# A Three-Helix Minibinder on a Spo0A Domain Protein, Residue by Residue

## The two chains and the site

The target was a sporulation initiation factor Spo0A domain protein from Lachnospiraceae. The binder was a 70-residue minibinder with three helices.

Target sequence: MTDNIYTWTPIDIRLNRRLTLLLNRLEISPKLKGYLYLKCALSLCINDTEYLTGITKKLYPFIAGNYNTSAAAVERAIRTSIDILWHSHARMTYQELTNCFSDERPTNAQFIALLTHTILFL

Starting binder sequence: SELERKKRRLLREFERLVRRLSKRKLSPSKKKKIKNALEKTKEFAKSGDNKRFIQWLQVQIVIFEAALAQ

Predicted starting complex, target first:
């Protein structure tokens, strides 16, 4: 049995269900490591928006520690999932859900912030 | 208090970003999104829920910074 090493508590079960549904609507594959890292990132940011002020300095290192990997690997895995989404029909779903400003491919930070916005405020 | 100082700092930063973005040539859709964000900011400010107001501002700052970078 693989233990979940991320820091959320049982109270986060409802949030985990919402994030699973969201990532499924965006067709982000649970077979990719980016799925796991994004769910963790969104859970962290939704619970503490200070993580949004420090994506590279706080968020990635924290996730990397939870999954025994590097911050660079976390960044790359998230980028890969976003790249796949951006080149699929799920791009339109993302744009509609987030009501984003830009037609350009989002950075990891933009993607995480916009999905955090969607859960917290929409 | 520390909370009030944080609120004022974040609000000033958000308003600064809005002013910079508003000076650009923007589509009507983007102008509407800016207007809606300002209206929502006023709603959160009036609500008295300081924690939620700070959450709102922190998220909007990242979104608006990203929009300016493009």
């Amino acid at each position: 049995m693989t233990d979940n090493i991320y820091t959320w508590t049982p109270i986060d079960i409802r949030l985990n269900r919402r994030l699973t549904l969201l990532l499924n609507r965006l067709e982000i594959s649970p077979k990719l490591k980016g799925y796991l890292y994004l769910k963790c990132a969104l859970s962290l940011c939704i619970n503490d928006t200070e993580y949004l002020t420090g994506i590279t300095k706080k968020l990635y290192p924290f996730i990397a520690g939870n999954y025994n990997t590097s911050a660079a690997a976390v960044e790359r895995a998230i980028r890969t999932s976003i790249d796949i989404l951006w080149h699929s029909h799920a791009r339109m779903t993302y744009q509609e859900l987030t009501n984003c400003f830009s037609d350009e491919r989002p950075t990891n930070a933009q993607f995480i912030a916009l999905l955090t916005h969607t859960i917290l405020f929409l | 208090s520390e909370l009030e100082r944080k609120k004022r700092r974040l609000l000033r930063e958000f308003e600064r970003l809005v002013r910079r973005l508003s000076k650009r040539k923007l589509s009507p859709s983007k102008k509407k999104k800016i207007k809606n964000a300002l209206e929502k900011t006023k709603e959160f400010a009036k609500s008295g829920d300081n924690k939620r107001f700070i959450q709102w501002l922190q998220v909007q700052i990242v979104i608006f910074e990203a929009a300016l970078a493009q």

Every structure and outcome below was computed, with binding predicted from a model's score for the interface; nothing was measured.

The site combined greasy helix surface on the target (Leu52, Ala113, Leu114, His117, Phe121) with a loop carrying Phe101 and Glu104. Binder helix 3 covered most of it. Helix 2 reached Phe101 and Phe121, and Lys6 on helix 1 paired with the target's Glu50. In each round, mutations were made to the working design, the best so far.

## The greasy face of helix 3

Round 1 tested Ile63 to Val. Ile63, on helix 3, touched the target's Phe101, Leu114 and His117. Predicted affinity for the Ile63 to Val variant went down. Val63 kept Phe101 and Leu114 but lost His117, plausibly because its side chain is shorter. Ile63 was retained.

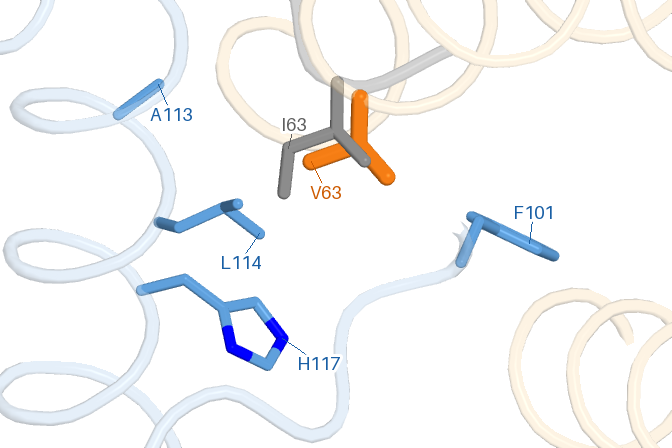
Close-up of Ile63 to Val, old side chain gray, new one orange, with target residues Phe101, Ala113, Leu114 and His117 in blue. Only one of the repeated predictions is pictured each time, with dashes for its possible hydrogen bonds; the text counts only contacts that most of the models share.

Round 2 combined Arg52 to Gln, Val59 to Ala, Val62 to Ala and Phe64 to Tyr, all on helix 3. Arg52 hydrogen-bonded to the backbone of Leu120 and lay on Phe121; Val59 touched Leu52, His117 and Phe121; Val62 met Leu52 and Ala113; Phe64 met Phe101. With these four mutations, the binder's predicted affinity for the target fell sharply. The model no longer placed the binder with confidence, so no new contacts could be read. The two alanines offered less greasy surface, a possible contributor. All four were dropped.

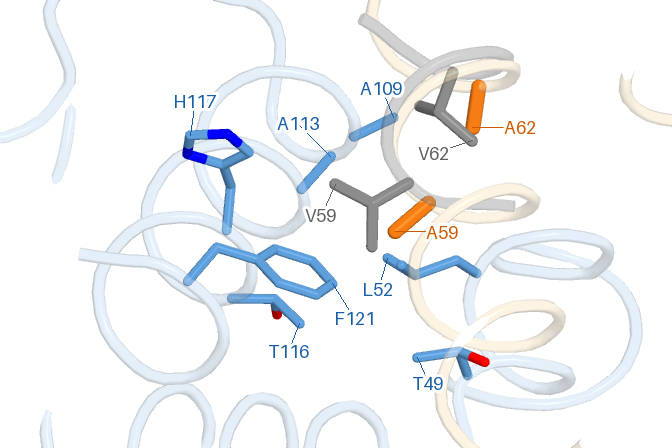
Close-up of Val59 to Ala and Val62 to Ala, the variant laid onto the earlier design's pose, with target residues including Leu52, Ala113, His117 and Phe121.

Round 3 joined Lys6 to Pro on helix 1 with Ile63 to Val and Phe64 to Met. Lys6 formed a salt bridge with Glu50, Ile63 touched Phe101, Leu114 and His117, and Phe64 lay on Phe101. With all three included, the binder was predicted to underperform the working design by a wide margin. The predicted pose was too uncertain to interpret. Proline cannot carry lysine's charge and suits helices poorly, which may have contributed. The working design stood.

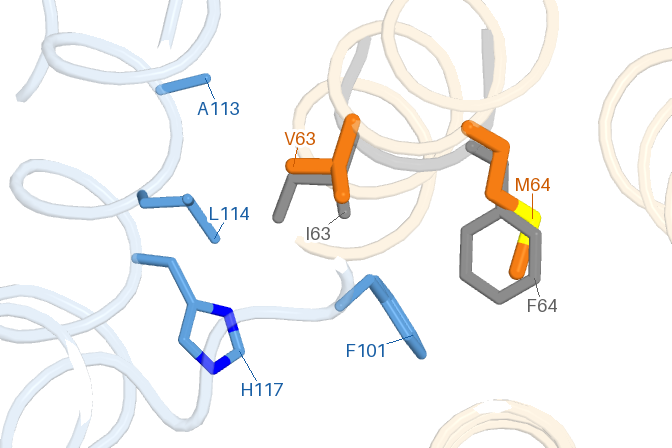
Close-up of Ile63 to Val and Phe64 to Met, with target residues Phe101, Ala113, Leu114 and His117.

## The C-terminal tail and the Glu104 loop

Round 4 changed Gln55 to Ala and Ala67 to Glu on helix 3, and Gln70 to Arg in the tail. Gln55 touched Thr49 and Phe121, Ala67 touched Phe101, and Gln70 hydrogen-bonded to Ser102 and rested on Glu104. Following these mutations, the target was predicted to be bound better than by the working design. Arg70 formed a salt bridge with Glu104 and hydrogen bonds to Gln110 and the backbone of Arg105; Ala55 kept only Thr49, and Glu67 still met Phe101. The opposite charges at Arg70 and Glu104 may have helped, though no mutation was isolated. All three were carried forward.

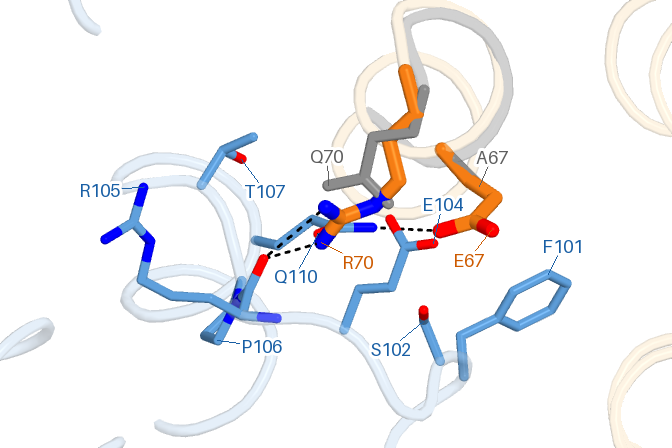
Close-up of Gln70 to Arg and Ala67 to Glu, the old binder laid onto the new pose, with target residues including Phe101, Glu104, Arg105 and Gln110.

Round 5 changed Glu13 to Lys, Trp56 to Phe and Arg70 to Gln. Glu13 had no steady contact; Trp56, on helix 3, lay on His117 and Phe121; Arg70 held the Glu104 salt bridge and its hydrogen bonds. Predicted affinity for this variant stayed about the same. Phe56 kept Phe121, Gln70 made only glancing contact with Glu104, and Leu21 and Lys33 lost their contacts with Phe101. The contacts do not explain why these losses cost so little. None of the mutations was kept.

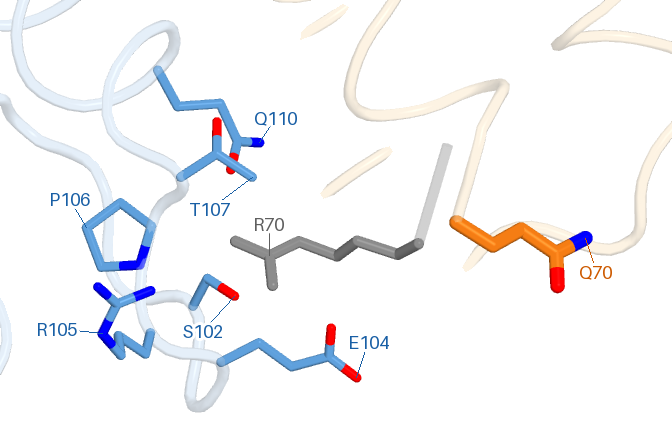
Close-up of Arg70 to Gln, with target residues Ser102, Glu104, Arg105, Pro106, Thr107 and Gln110.

Round 6 changed Lys30 to Ser on helix 2, Ile63 to Val, and Arg70 to Lys. Lys30 only grazed Phe101, Ile63 lay on Phe101 and Leu114, and Arg70 held its tail contacts. With this trio, the binder's predicted affinity for the target fell steeply. Lys70 kept the salt bridge but not the hydrogen bonds, Ser30 touched nothing steadily, and Val63 lost Phe101, although its backbone hydrogen-bonded to Gln110. Leu21 and Lys33 also lost Phe101. Fewer greasy contacts around that ring may have mattered. The trio was set aside.

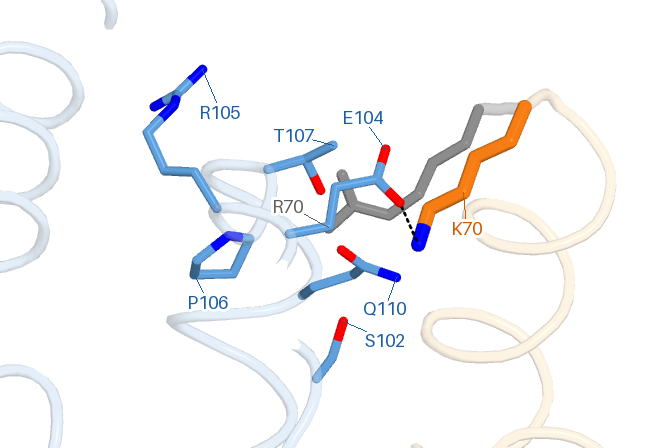
Close-up of Arg70 to Lys, with target residues Ser102, Glu104, Arg105, Pro106, Thr107 and Gln110.

Round 7 changed Ala55 to Lys, Glu67 to Ala and Arg70 to Gln. Ala55 touched Thr49, Glu67 touched Phe101, and Arg70 held Glu104, Arg105 and Gln110. With the three included, the binder was predicted to underperform the working design. Lys55 and Ala67 kept their contacts, while Gln70 hydrogen-bonded to Ser102 and still touched Glu104. Losing the charge pairing at Glu104 may have contributed, but round 5 lost it at no clear cost. The working design was unchanged.

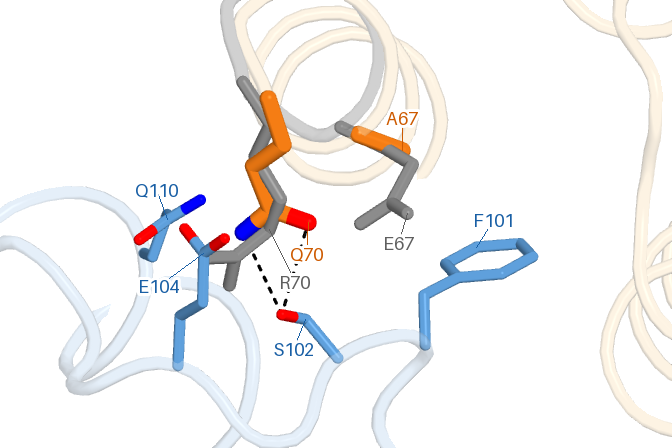
Close-up of Arg70 to Gln and Glu67 to Ala, the old binder laid onto the new pose, with target residues Phe101, Ser102, Glu104 and Gln110.

## Supports on helices 1 and 2

Round 8 paired Lys6 to Arg on helix 1 with Ile34 to Leu and Phe44 to Gln on helix 2. Lys6 bridged to Glu50, Ile34 lay on Phe101, and Phe44 lay on Phe121. Following these mutations, the target was predicted to be bound far worse than by the working design. No trustworthy pose emerged. Arg6 preserved the positive charge, so the polar Gln44 beside greasy Phe121 is a likelier suspect, though untested alone. All three were reversed.

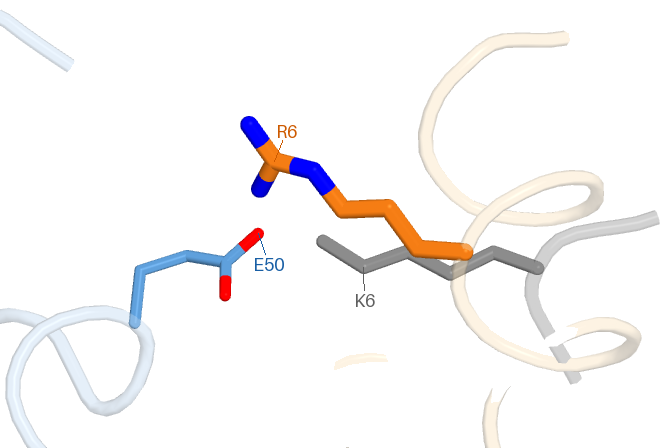
Close-up of Lys6 to Arg, with target residue Glu50.

Round 9 changed Leu21 to Ser on helix 1, and Arg52 to Ala, Phe64 to Asn and Ala66 to Lys on helix 3. Leu21 and Phe64 touched Phe101, Arg52 bonded to the Leu120 backbone and touched Phe121, and Ala66 touched Gln110. Predicted affinity for the variant went down sharply. Again the binder's placement was unreliable. Polar side chains at 21 and 64 suited Phe101 poorly, one plausible reason among several. None was adopted.

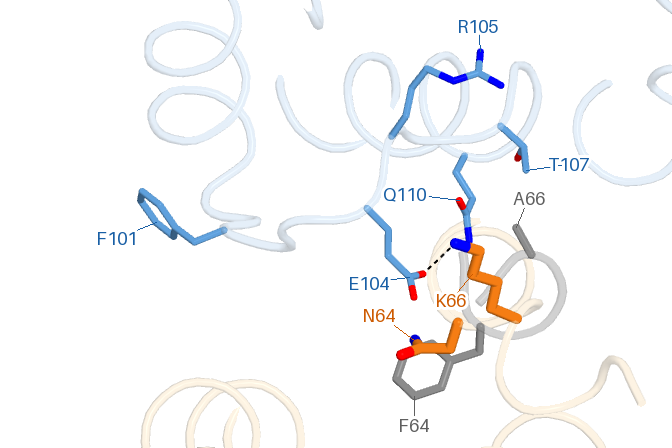
Close-up of Ala66 to Lys and Phe64 to Asn, with target residues Phe101, Glu104, Arg105, Thr107 and Gln110.

## The centre of helix 3

Round 10 made one mutation, Val59 to Ile. Val59 touched Leu52 and His117. With Val59 to Ile, the binder's predicted affinity for the target rose strongly. Ile59 reached Leu52, Ala113, Thr116, His117 and Phe121, consistent with a larger greasy side chain covering more of this surface. Lys33 also gained a hydrogen bond to Asn99, while Trp56 lost His117. Ile59 joined the working design.

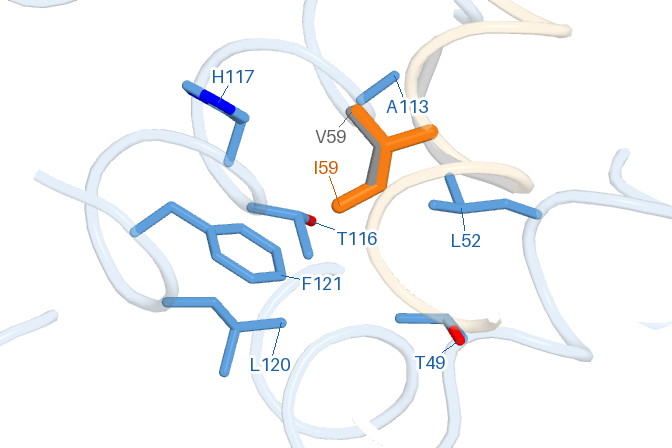
Close-up of Val59 to Ile, with target residues including Leu52, Ala113, Thr116, His117 and Phe121.

Round 11 changed Trp56 to Phe, Gln58 to Arg, Gln60 to Tyr and Ile63 to Val. Trp56 lay on Phe121; Gln58 hydrogen-bonded to Thr49 and Glu50 and also touched Thr53; Gln60 grazed His117; Ile63 met Phe101 and Leu114. With all four included, the binder was predicted to outbind the working design. Phe56 touched both His117 and Phe121, Arg58 kept its hydrogen bond to Thr49, Tyr60 lightly met Leu114 and His117, and Val63 added a backbone hydrogen bond to Gln110. Lys6 lost its salt bridge. Arg58's positive charge near Glu50 may have helped. All four were carried forward.

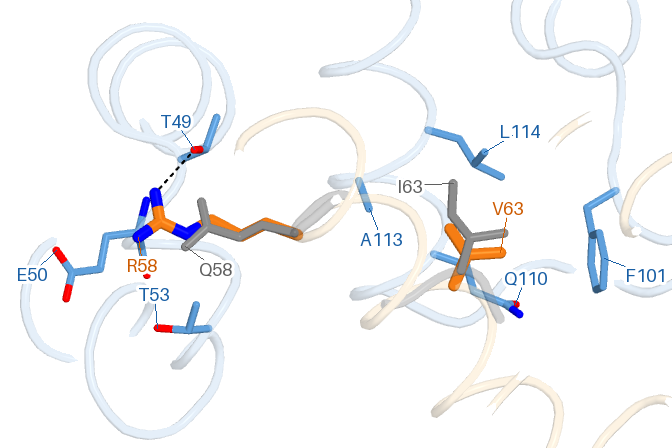
Close-up of Gln58 to Arg and Ile63 to Val, with target residues including Thr49, Glu50, Thr53, Gln110 and Leu114.

Round 12 changed Ile34 to Thr, Phe56 to His and Val62 to Thr. Ile34 lay on Phe101, Phe56 on His117 and Phe121, and Val62 on Leu52, Ala109 and Ala113. Following these mutations, the target was predicted to be bound worse than by the working design. Thr34 lost its contact, His56 hydrogen-bonded to His117, and Thr62 hydrogen-bonded to the Leu52 backbone. More polar side chains probably suited these greasy patches less well. The working design kept its original three residues.

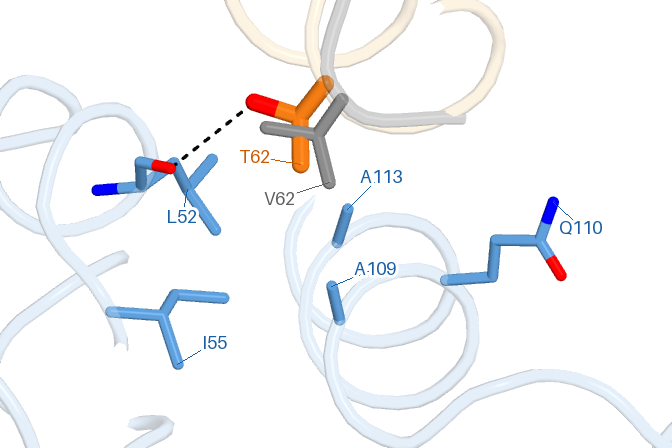
Close-up of Val62 to Thr, with target residues Leu52, Ile55, Ala109, Gln110 and Ala113.

## Charge and bulk across helices 2 and 3

Round 13 changed Ile34 to Phe, Arg58 to Tyr and Glu67 to Leu. Ile34 touched Phe101; Arg58 bonded to Thr49 and lay along Glu50 and Thr53; Glu67 touched Phe101 but sat near the like-charged Glu104. Predicted affinity for this variant went down by a large margin. With no dependable pose, the contacts gave no explanation. Tyr58 gave up a positive charge near Glu50, perhaps part of the cost. The changes were discarded.

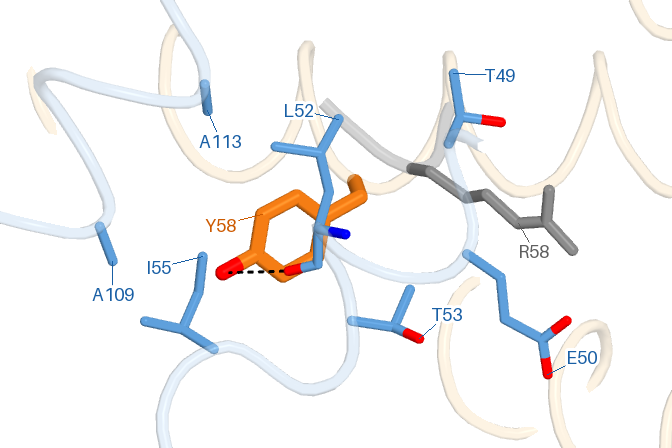
Close-up of Arg58 to Tyr, with target residues including Thr49, Glu50, Leu52 and Thr53.

Round 14 changed Lys30 to Asn, Arg52 to Glu and Ile59 to Gln. Lys30 touched Phe101 and Ser102, Arg52 held the Leu120 backbone and Phe121, and Ile59 covered Leu52, Ala113, Thr116, His117 and Phe121. With these mutations, the binder's predicted affinity for the target fell heavily. The modelled complex was again uncertain. Polar Gln59 was a poor match for so greasy a pocket, a likely contributor. Ile59 and its neighbours stayed.

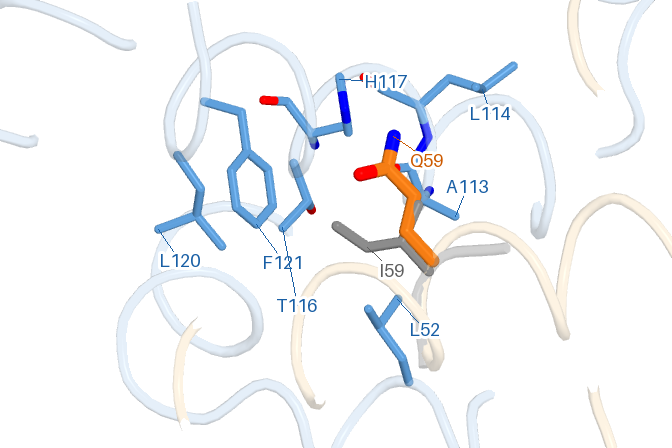
Close-up of Ile59 to Gln, the variant laid onto the earlier design's pose, with target residues including Leu52, Ala113, Thr116, His117 and Phe121.

Round 15 changed Lys30 to Leu, Arg52 to Ile and Arg58 to Lys. Lys30 touched Phe101 and Ser102, Arg52 bonded to the Leu120 backbone and touched Phe121, and Arg58 held Thr49, Glu50 and Thr53. With the three included, the binder was predicted to underperform the working design badly. Lys58 gained a salt bridge with Glu50 and Lys6 regained its own, but Leu30 touched nothing steadily and Ile52 kept only Phe121. Ile52 could not replace arginine's side-chain hydrogen bond, a plausible part of the loss. All three were rejected.

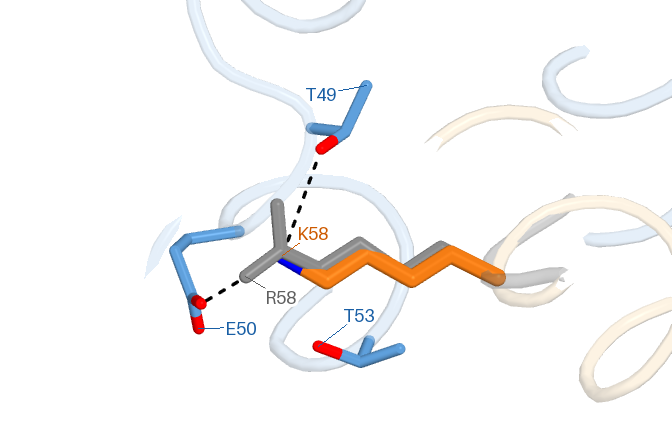
Close-up of Arg58 to Lys, with target residues Thr49, Glu50 and Thr53.

Round 16 changed Lys33 to Gln and Phe44 to Leu on helix 2, and Ala66 to Glu on helix 3. Lys33 bonded to the backbones of Asn99 and Cys100 and touched Phe101, Phe44 lay on Phe121, and Ala66 touched Gln110. Following these mutations, the target was predicted to be bound better than by the working design. Glu66 hydrogen-bonded to Thr107 and touched Ala109 and Gln110, and Leu44 kept Phe121. Gln33 made only faint contacts, and Val63 and Phe64 lost Phe101. Glu66's new polar contacts may have outweighed those losses. All three were adopted.

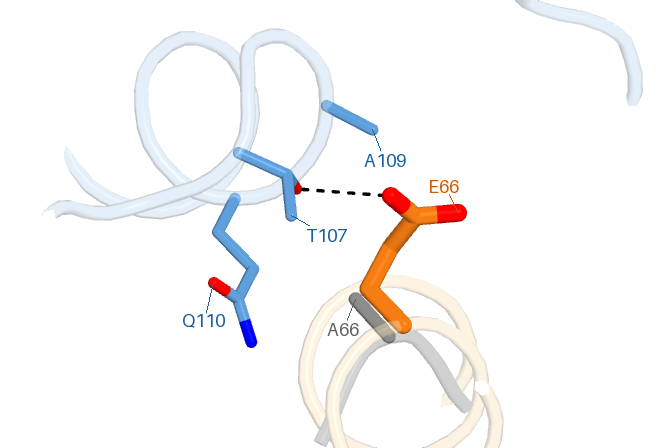
Close-up of Ala66 to Glu, with target residues Thr107, Ala109 and Gln110.

## The completed interface

The design from round 16 was the best overall, predicted to bind far better than the starting binder.

Final binder sequence: SELERKKRRLLREFERLVRRLSKRKLSPSKKKQIKNALEKTKELAKSGDNKRFIAFLRIYIVVFEEELAR

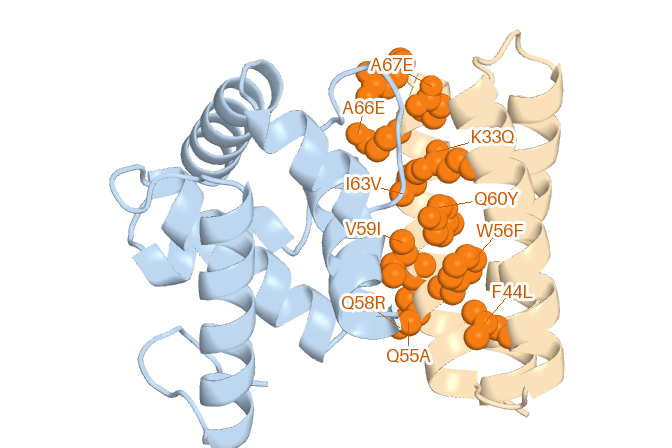
The whole final complex, target pale blue and binder pale orange, with side chains that differ from the start shown as orange spheres.

## What this target wants from a binder

The predictions favored a greasy centre on helix 3. Position 59 gave the clearest lesson: isoleucine, tested alone, was strongly preferred to valine, while alanine and glutamine appeared only in failing combinations. Valine at 62 and phenylalanine at 56 also suited the surface around Leu52, Ala113, His117 and Phe121. Position 63 depended on context: valine lost to isoleucine when tested alone, yet belonged to a favored group once Ile59 was present.

Around this centre, polar side chains had specific work. Arg52 was best kept for the Leu120 backbone and Phe121, since every variant replacing it fared far worse, always alongside other changes. Arg58 suited Thr49 and Glu50, and Glu66 suited Thr107 and Gln110. Arg70 matched Glu104 in charge, but its value remained unsettled, because one variant without it held level.

On helix 2, position 44 called for a greasy side chain against Phe121; leucine was accepted, whereas glutamine came with a large loss. Contact with Phe101 seemed useful but not indispensable, as the final design gave up much of it. The predictions advised against shrinking or polarizing the centre of helix 3, and against replacing Arg52.